Antibody Fv mutants against a bacterial cyclase

The target is a cyclase from the Terrabacteria group, possibly a single domain of it: MATMFVKHTVNDYASWKRVYDDFAQYRKENGVTGASVHRDAADPNTLVVTHQFGSLSQAQAFANSEELKSTMEKAGVSGPPEIWFTEDVESTPY

The starting Fv, numbered sequentially along each chain: VH: QVQLVQSGAEVKKPGASVKVSCKAFGYTFTNGEIHWVRQAPGQGLEWVGWIAGGFVMLNYAQKFQGRVTMTRDTSISTAYMELSRLRSDDTAVYYCARGSVGRGALDIWGQGTMVTVSS VL: DIQMTQSPSSVSASVGDRVTIACRASESIINKLNWYQQRPGKAPQLLIYAASTLQSGVPSRFSGSGSGTDFTLTINSLQPEDFATYYCQQPKGFSHTFGGGTKLEIK

Here is the predicted structure of the unmutated complex.
């Protein structure tokens, strides 16, 4: 199991969210099994988004897709994202 | 100190290729963005492209599509720009620059690499 | 691509003068506008980002303003070391562009 973490700034959150939500079927078809969206507390237009995948190679293929790049531009992502490709180790409910 | 150090000046003939390196010091070169910007003698700044998104995303100015390739080697903290099918109007200083915290502001610049293309 | 137009292309001014440089975008870039200073023979240096935020270490005599399509850089009390070329740059989206530059000459 792998998690892709994305940090980027958006021009307008509401506009970004509409495009992000419209992209949901593409995420599902390309191996995303879960997602979360987080807004930075100090700068709410800076977002951290997570996508879960079955493997690192699926995550890298998704991140390398022209569909994702064009959708980020359409959504008003205001510059190149930062991306971390991670292997899941544990998740602990308390 | 955070800095970017570029490879030395190059003299090329038309039709050749050039590969400029940009080595990062003083910060973690594992994620973020590196831009390439050129400046012809006596001219303004011209954006060439970036490599970012965990270094799997690329974006090139349309003028350079098909002639430029941006790569990296994270094991030696180095980014590269290769420009092919050189012509005399590619003569310029080529800068690499770091994008500031994903904001698109170029806060750290290399010293520049002069590339001269002469017939 | 978003086109960036700087004016004037050059300006001569005296030490102590107030100088204003304009930058215009072909479409709204909100506040996504950066300013750079390039001294002769040197790499550019970031002065201002997000239209009006001074980069660390930049003297307070520099200020930026504007939003949408029209932006200005102001130097309130021109100093001899301010002799340089100034560039605006839009980083909105994935394709970035620079203005043509404004050369500031000290009389």
């Amino acid at each position: 199991m792998a998690t892709m973490f994305v940090k980027h700034t958006v021009n307008d959150y509401a506009s970004w969210k509409r495009v992000y939500d419209d992209f949901a079927q593409y995420r599902k078809e390309n191996g995303v099994t879960g997602a979360s969206v987080h807004r930075d507390a100090a700068d709410p237009n800076t977002l951290v988004v997570t996508h879960q995948f079955g493997s690192l190679s699926q995550a890298q293929a998704f991140a390398n897709s022209e569909e994702l790049k064009s959708t980020m531009e359409k959504a008003g992502v205001s510059g190149p994202p930062e991306i971390w490709f991670t292997e899941d180790v544990e998740s602990t409910p308390y | 100190q955070v800095q970017l150090v570029q490879s030395g000046a190059e003299v090329k003939k038309p039709g050749a290729s050039v590969k400029v390196s940009c080595k990062a010091f003083g910060y973690t070169f594992t994620n973020g963005e590196i831009h390439w910007v050129r400046q012809a003698p006596g001219q303004g700044l011209e954006w060439v492209g970036w490599i970012a998104g965990g270094f799997v995303m690329l974006n090139y100015a349309q003028k350079f599509q098909g002639r430029v390739t941006m790569t990296r080697d994270t094991s030696i903290s180095t980014a590269y720009m290769e420009l092919s099918r050189l012509r005399s109007d590619d003569t310029a200083v080529y800068y690499c620059a770091r994008g500031s915290v994903g904001r698109g502001a170029l806060d750290i610049w290399g010293q520049g690499t002069m590339v001269t293309v002469s017939s | 691509d978003i086109q960036m137009t700087q004016s004037p292309s050059s300006v001569s001014a005296s030490v102590g003068d107030r100088v204003t440089i304009a930058c215009r975008a072909s479409e709204s870039i909100i506040n996504k506008l950066n300013w750079y200073q390039q001294r002769p023979g040197k790499a550019p240096q970031l002065l201002i980002y997000a239209a009006s935020t001074l980069q660390s270490g930049v003297p307070s005599r520099f200020s930026g303003s504007g939003s949408g399509t029209d932006f200005t850089l102001t130097i309130n009390s021109l100093q001899p070391e301010d002799f340089a070329t100034y560039y605006c740059q839009q980083p909105k989206g994935f394709s970035h562009t620079f203005g043509g530059g404004t050369k500031l000459e000290i009389k």

All structures and effects on binding here are a computer model's presumably sensible guesses, and none has been measured.

Problem: Heavy-chain Trp50 rests on target Pro80, and heavy-chain Arg103 hydrogen-bonds to target Thr9. What do W50Y and R103Y together do to predicted affinity?

Solution: They lower it sharply, and the Fv can no longer be placed reliably on the target. A smaller ring may cover the proline less well, but either edit could be responsible.

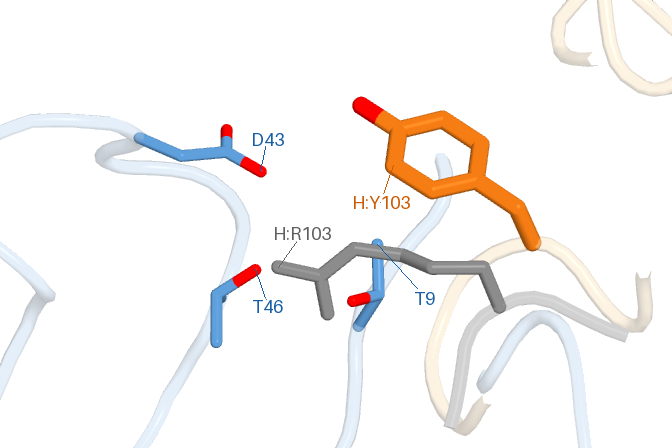
Heavy-chain R103Y laid onto the parent's pose, with the old side chain gray, the new one orange, and target Thr9, Asp43 and Thr46 blue. Only one of the repeated predictions is pictured each time, with dashes for its possible hydrogen bonds; the text follows the consensus of the predictions, so the two can differ.

Problem: Heavy-chain Gly53 shares a backbone hydrogen bond with target Pro81, while light-chain Phe94 nestles among target Lys69, Met72, Glu73, Val77 and Gly79. Is the mutant with G53M and F94W predicted to be stronger, weaker or unchanged?

Solution: Much weaker, with no dependable bound arrangement. Both edits add bulk where the fit may already be close.

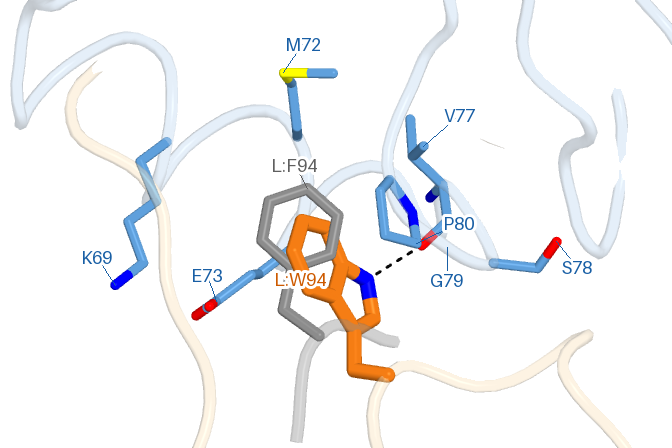
Light-chain F94W among target Lys69, Met72, Glu73 and Val77.

Problem: Heavy-chain Glu33 lies against target Pro80, and heavy-chain Gly99 has no lasting contact. Compared with the parent sequence, do E33T and G99W improve predicted binding?

Solution: Yes, and both edits are carried forward. The threonine stays on target Pro80, while the tryptophan covers Gly79 and Pro80 and hydrogen-bonds to the Pro80 backbone. Nearby, heavy-chain Phe55 reaches target Ile83 and heavy-chain Val56 bonds to target Asn64, though two other hydrogen bonds go. Filling a gap and removing a charge beside the proline probably both suit this nonpolar patch.

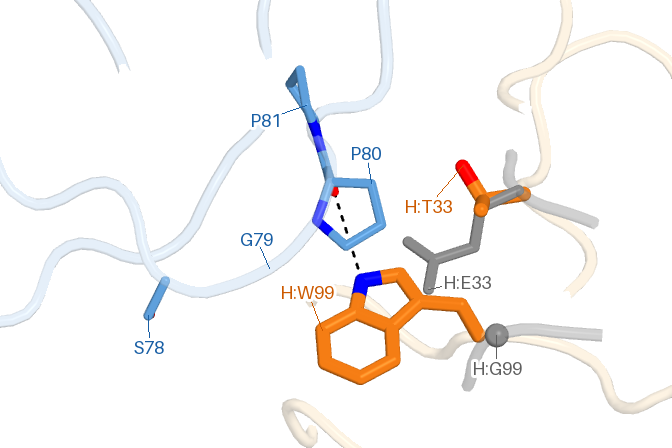
Heavy-chain G99W and E33T beside target Gly79, Pro80 and Pro81.

Problem: Heavy-chain Asn59 now only grazes target Lys69, and light-chain Ile30 leans on target Asn11. How do N59I and I30T affect expected affinity?

Solution: It falls steeply. The new isoleucine packs against target Lys69, but the threonine lets go of Asn11, and the recently gained contacts with Ile83 and Asn64 disappear. These losses may outweigh new contacts with target Met72 and Pro81.

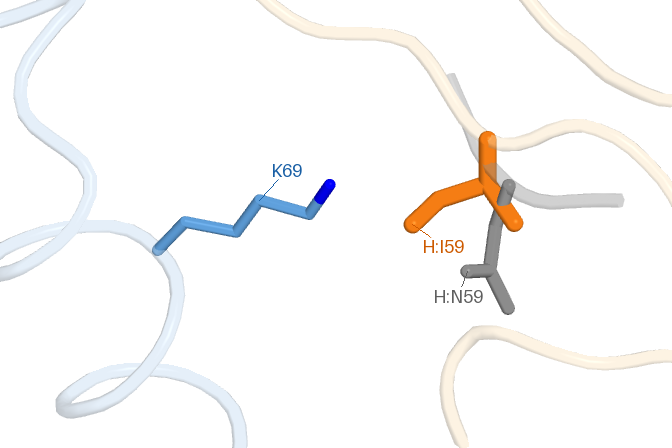
Heavy-chain N59I next to target Lys69.

Problem: Heavy-chain Val101 packs against target Lys7 and His8, its backbone bonding to Thr9, and light-chain Lys32 rests on target Ser78. Where does V101H with K32L belong: stronger binder, weaker binder or no change?

Solution: A far weaker binder, as modelled. The histidine moves to target Pro80, Pro81 and Glu82, bonding to the Pro80 backbone, and the leucine merely brushes Asn11 and Ser78. Leaving the target's Lys7 strand is a plausible cost.

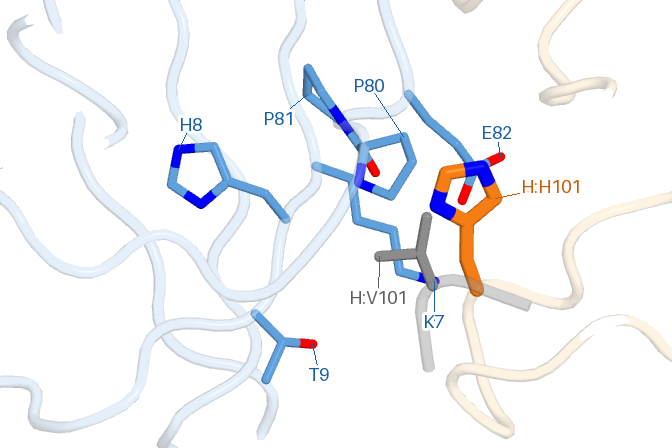
Heavy-chain V101H with target Lys7 to Thr9 and Pro80 to Glu82.

Problem: Heavy-chain Asn31 skims target Glu82, Ile83 and Trp84, while heavy-chain Val101 holds target Lys7 to Thr9. Does the mutant with N31D and V101A bind better than the parent sequence?

Solution: No, predicted binding declines greatly. The alanine keeps the backbone bond to target Thr9 and meets Glu82, but gives up Lys7 and His8. The aspartate gains no contact, and its negative charge may repel target Glu82.

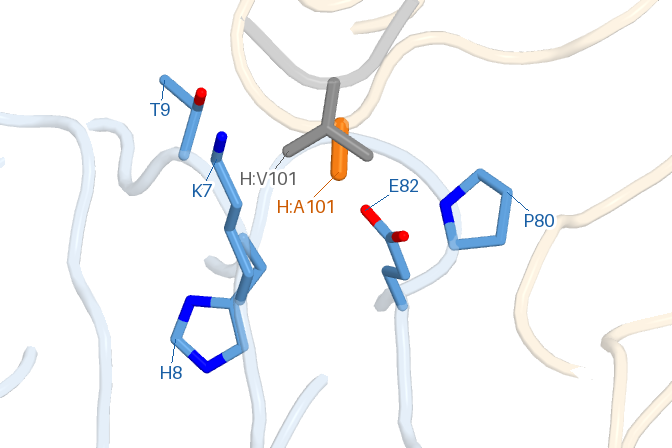
Heavy-chain V101A near target Lys7, His8, Thr9 and Glu82.

Problem: Heavy-chain Gly54 lightly touches target Ile83 and Phe85, and light-chain Lys32 lies on target Ser78. What happens to computed affinity with G54Q and K32N?

Solution: It drops a long way. The asparagine hydrogen-bonds to target Asn11 instead of resting on Ser78, and the glutamine only grazes Ile83. Heavy-chain Val56 loses target Asn64, and light-chain Lys92 loses target Asn11. Glycine may permit a loop shape that glutamine disturbs.

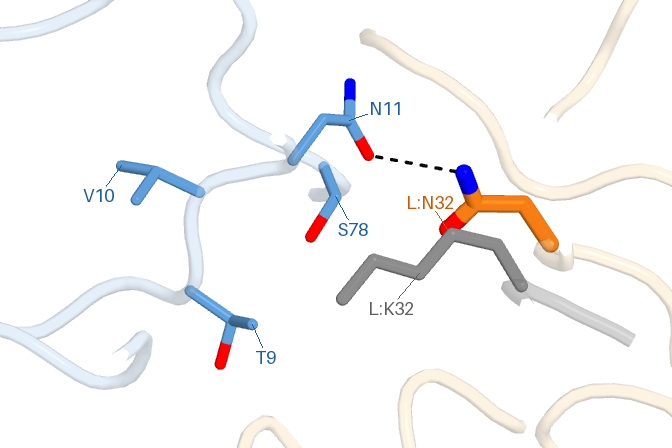
Light-chain K32N near target Asn11 and Ser78.

Problem: Light-chain Lys92 contacts target Asn11, and light-chain Phe94 sits among target Lys69, Glu73, Val77, Gly79 and Pro81. Sort K92S with F94K by predicted binding: stronger, weaker or the same.

Solution: Far weaker, and no trustworthy complex emerges. Trading an aromatic ring for a positive charge near target Lys69 is a likely cause, though the shorter serine may contribute.

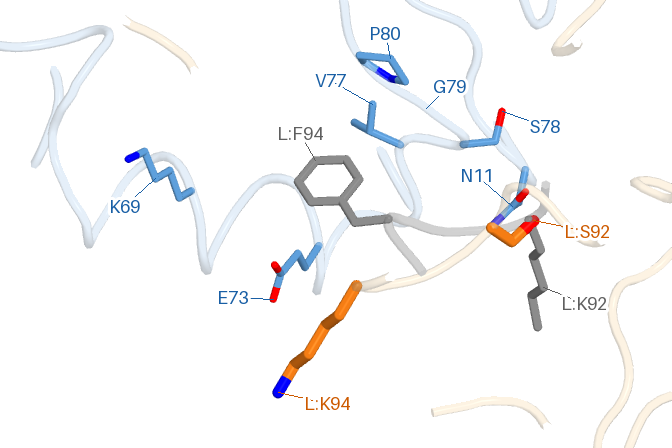
Light-chain F94K and K92S with target Asn11, Lys69, Glu73 and Val77.

Problem: Heavy-chain Val101 lies on target Lys7 and His8, and light-chain Phe94 fits between the target's Lys69 helix and Val77 loop. Do V101Q and F94W improve on the parent sequence?

Solution: No, modelled binding is much poorer. The tryptophan occupies the same hollow and bonds to the target Val77 backbone, but the glutamine makes only glancing contacts. Hydrogen bonds to target Asn64 and Pro80 also vanish, suggesting a looser heavy-chain grip.

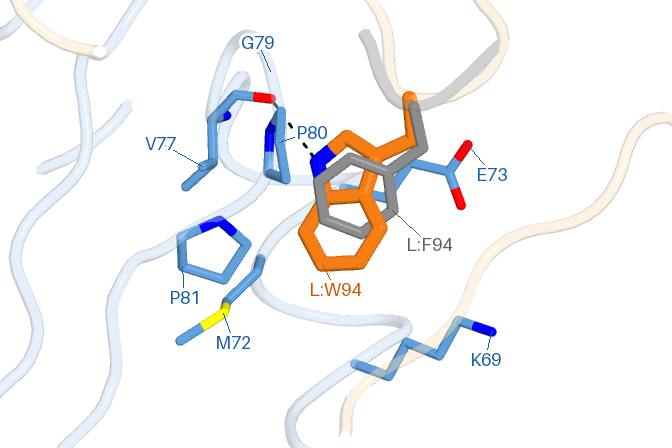
Light-chain F94W against target Lys69, Met72, Glu73, Val77 and Pro81.

Problem: Heavy-chain Trp50 covers target Pro80, and heavy-chain Phe55 meets target Ile83. What do W50L and F55M do to predicted affinity?

Solution: They cut it severely, leaving the Fv's position uncertain. Both replacements are hydrophobic, so ring size or shape probably matters at one or both sites.

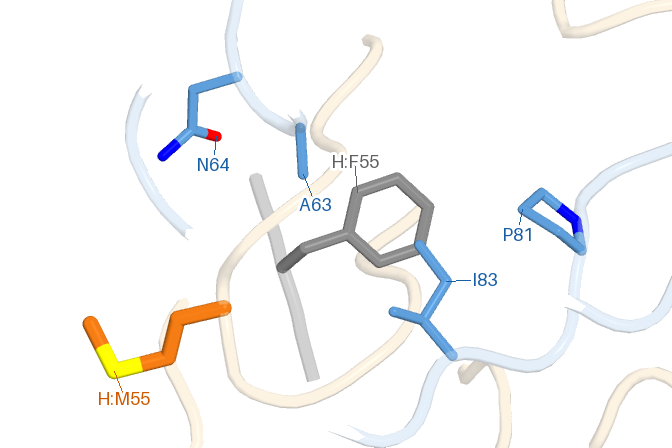
Heavy-chain F55M near target Ala63, Asn64, Pro81 and Ile83.

Problem: Heavy-chain W50L, at the contact with target Pro80, now comes with light-chain F94H, in the hollow by target Lys69 and Val77. Is this a stronger binder, a weaker one or neither?

Solution: A much weaker one is predicted, again without a settled placement. Every mutant lacking heavy-chain Trp50 behaves this way, hinting that its broad ring matters, although it never changes alone.

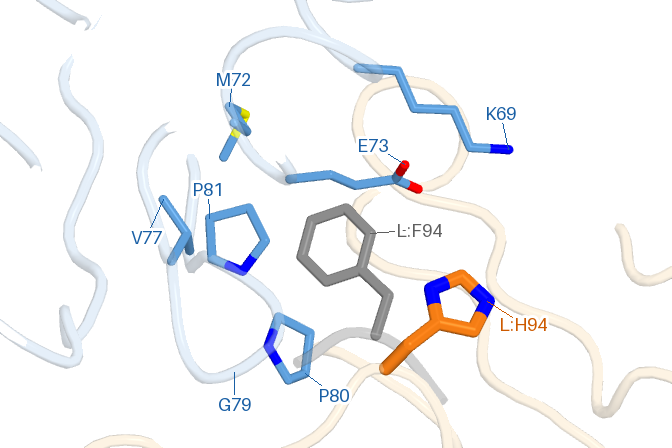
Light-chain F94H among target Lys69, Met72, Glu73 and Val77.

Problem: Heavy-chain Gly53 just reaches target Ile83, which heavy-chain Phe55 packs against. Is binding better with G53I and F55L?

Solution: No, it is expected to be far worse. The leucine packs against target Ala63 and Ile83, and the isoleucine finds no steady partner. The contacts do not explain so large a loss; a branched residue replacing glycine may strain the loop.

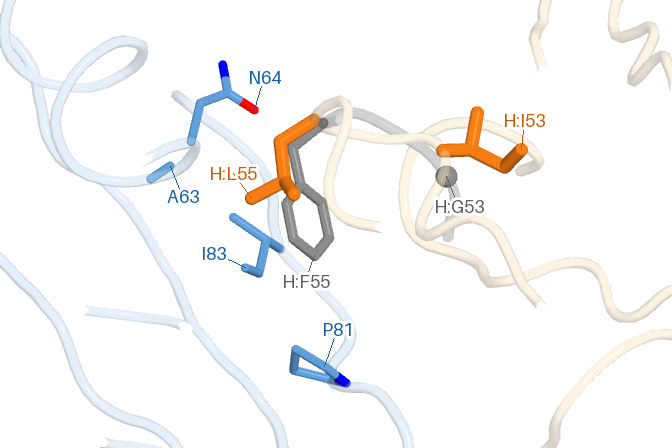
Heavy-chain F55L and G53I near target Ala63, Pro81 and Ile83.

Problem: Heavy-chain Asn31 brushes target Glu82 to Trp84, and light-chain Pro91 brushes target Ser78 and Gly79. How do N31Y and P91H change computed affinity?

Solution: They raise it, and both join the parent sequence. The tyrosine lies on target Glu82 and Trp84, and the histidine hydrogen-bonds to Ser78 through both backbone and side chain. Light-chain Lys92 swaps packing for a backbone bond to target Asn11, while heavy-chain Trp99 loses its hydrogen bond. Firming up two marginal contacts probably explains the gain.

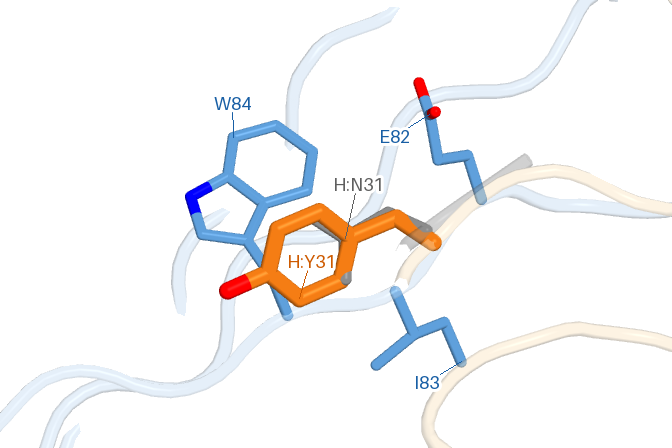
Heavy-chain N31Y beside target Glu82, Ile83 and Trp84.

Problem: Light-chain Phe94 fills the hollow lined by target Met72, Glu73 and Val77, and light-chain His96 skims target Gly79 and Pro80. Which bin fits F94D with H96L: stronger, weaker or unchanged?

Solution: Weaker, by prediction. The aspartate packs only against target Gly79 and sits close to the negative Glu73, while the leucine has no lasting contact. Lost packing and charge repulsion are the likely costs.

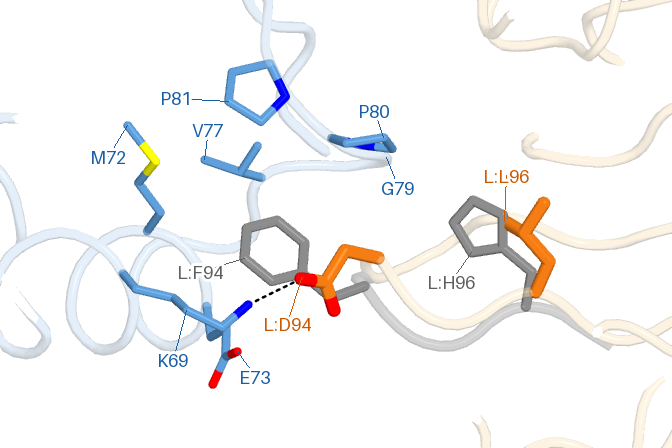
Light-chain F94D and H96L with target Glu73, Gly79 and Pro80.

Problem: Heavy-chain Val101 contacts target Lys7 and His8, and light-chain Lys32 now contacts target Asn11 and Ser78. Do V101Y and K32S bring better binding than the parent sequence?

Solution: No, predicted binding declines. The serine hydrogen-bonds to target Ser78, but the tyrosine settles on Pro81 and Glu82, and heavy-chain Trp99 slips off target Gly79. As with the other replacements of this valine, lost packing on target Lys7 and His8 may be to blame.

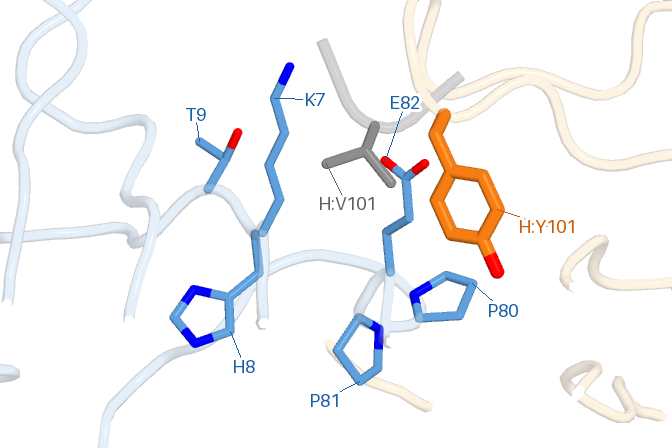
Heavy-chain V101Y with target Lys7, His8, Pro81 and Glu82.

Problem: Heavy-chain Phe55 rests on target Ala63 and Ile83, and light-chain Ile30 on target Asn11. What is the effect of F55I and I30L on modelled affinity?

Solution: They lower it. The new isoleucine keeps target Ile83 and exchanges Ala63 for Phe85, while the leucine stays on Asn11. These small shifts offer no clear explanation.

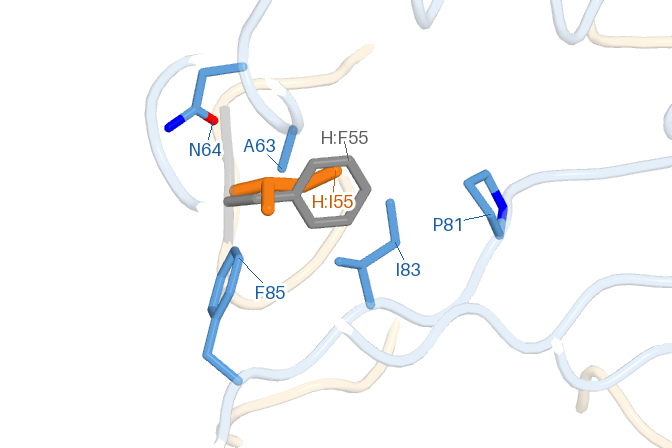
Heavy-chain F55I near target Ala63, Ile83 and Phe85.

Problem: Heavy-chain Val56 packs against target Asn64 and bonds to it through the backbone, while heavy-chain Met57 spans target Lys69 and Pro81. Do V56H and M57L make a stronger, weaker or equal binder?

Solution: A far weaker one, as computed. The leucine keeps both partners, and the histidine keeps the backbone bond but loses the packing on target Asn64. That loss may contribute, but it hardly accounts for the size of the drop.

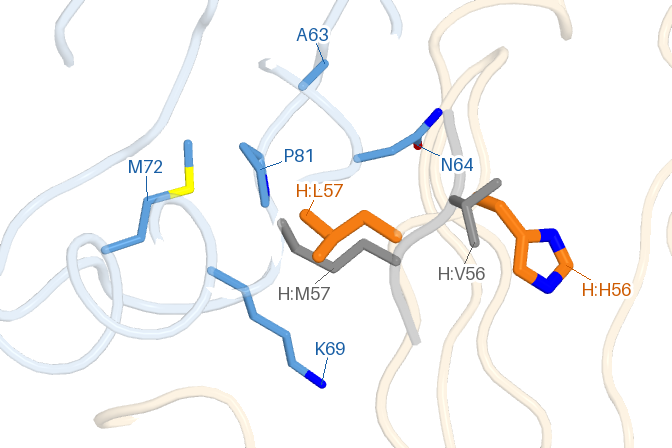
Heavy-chain M57L and V56H beside target Asn64, Lys69 and Pro81.

Problem: Heavy-chain Ala52 has no steady contact in the parent sequence, and heavy-chain Phe55 touches target Ala63 and Ile83. Does predicted binding improve with A52H and F55V?

Solution: Yes, and both edits are kept. The histidine hydrogen-bonds to the target Pro81 backbone and packs against Ile83, while the valine touches Ala63, Ile83 and Phe85. Heavy-chain Tyr31 trades its packing on target Glu82 for a backbone bond to Ile83. The smaller valine may leave room for the histidine, but their contributions cannot be separated.

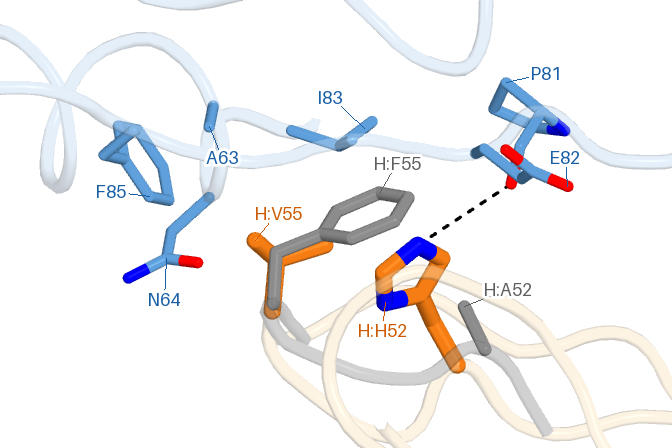
Heavy-chain F55V and A52H with target Ala63, Pro81, Ile83 and Phe85.

The best design overall carries heavy-chain N31Y, E33T, A52H, F55V and G99W, plus light-chain P91H. Its interface is modelled with confidence, and it is predicted to bind far better than the start.

Its sequence: VH: QVQLVQSGAEVKKPGASVKVSCKAFGYTFTYGTIHWVRQAPGQGLEWVGWIHGGVVMLNYAQKFQGRVTMTRDTSISTAYMELSRLRSDDTAVYYCARWSVGRGALDIWGQGTMVTVSS VL: DIQMTQSPSSVSASVGDRVTIACRASESIINKLNWYQQRPGKAPQLLIYAASTLQSGVPSRFSGSGSGTDFTLTINSLQPEDFATYYCQQHKGFSHTFGGGTKLEIK

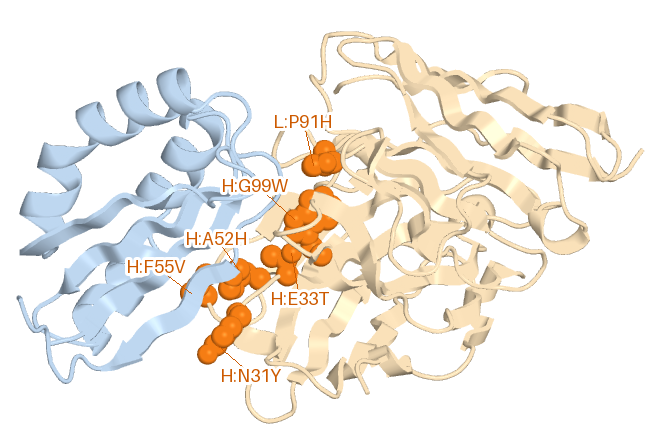
The final complex, with the target pale blue, the binder pale orange, and side chains that differ from the start as orange spheres.

The predictions favor surrounding the target loop from Val77 to Pro81 with rings: heavy-chain Trp50 and Trp99 on target Pro80, with uncharged heavy-chain Thr33 alongside, and light-chain Phe94 between that loop and the neighboring helix. Heavy-chain His52 and light-chain His91 add hydrogen bonds to the same loop. Along the target's strands, the favored choices are heavy-chain Tyr31 on target Trp84, compact heavy-chain Val55 on target Ile83 and Phe85, and heavy-chain Val101 on target Lys7 and His8. At the edges, they favor keeping heavy-chain Val56, Met57 and Asn59 by target Asn64 and Lys69, and light-chain Ile30 and Lys32 by target Asn11 and Ser78.

Because all edits come in pairs, these preferences are inferences. With that caution, the predictions argue against shrinking heavy-chain Trp50, adding bulk at heavy-chain Gly53 or Gly54, replacing heavy-chain Val101, putting a charge at light-chain position 94, or placing an acidic side chain beside target Glu73 or Glu82.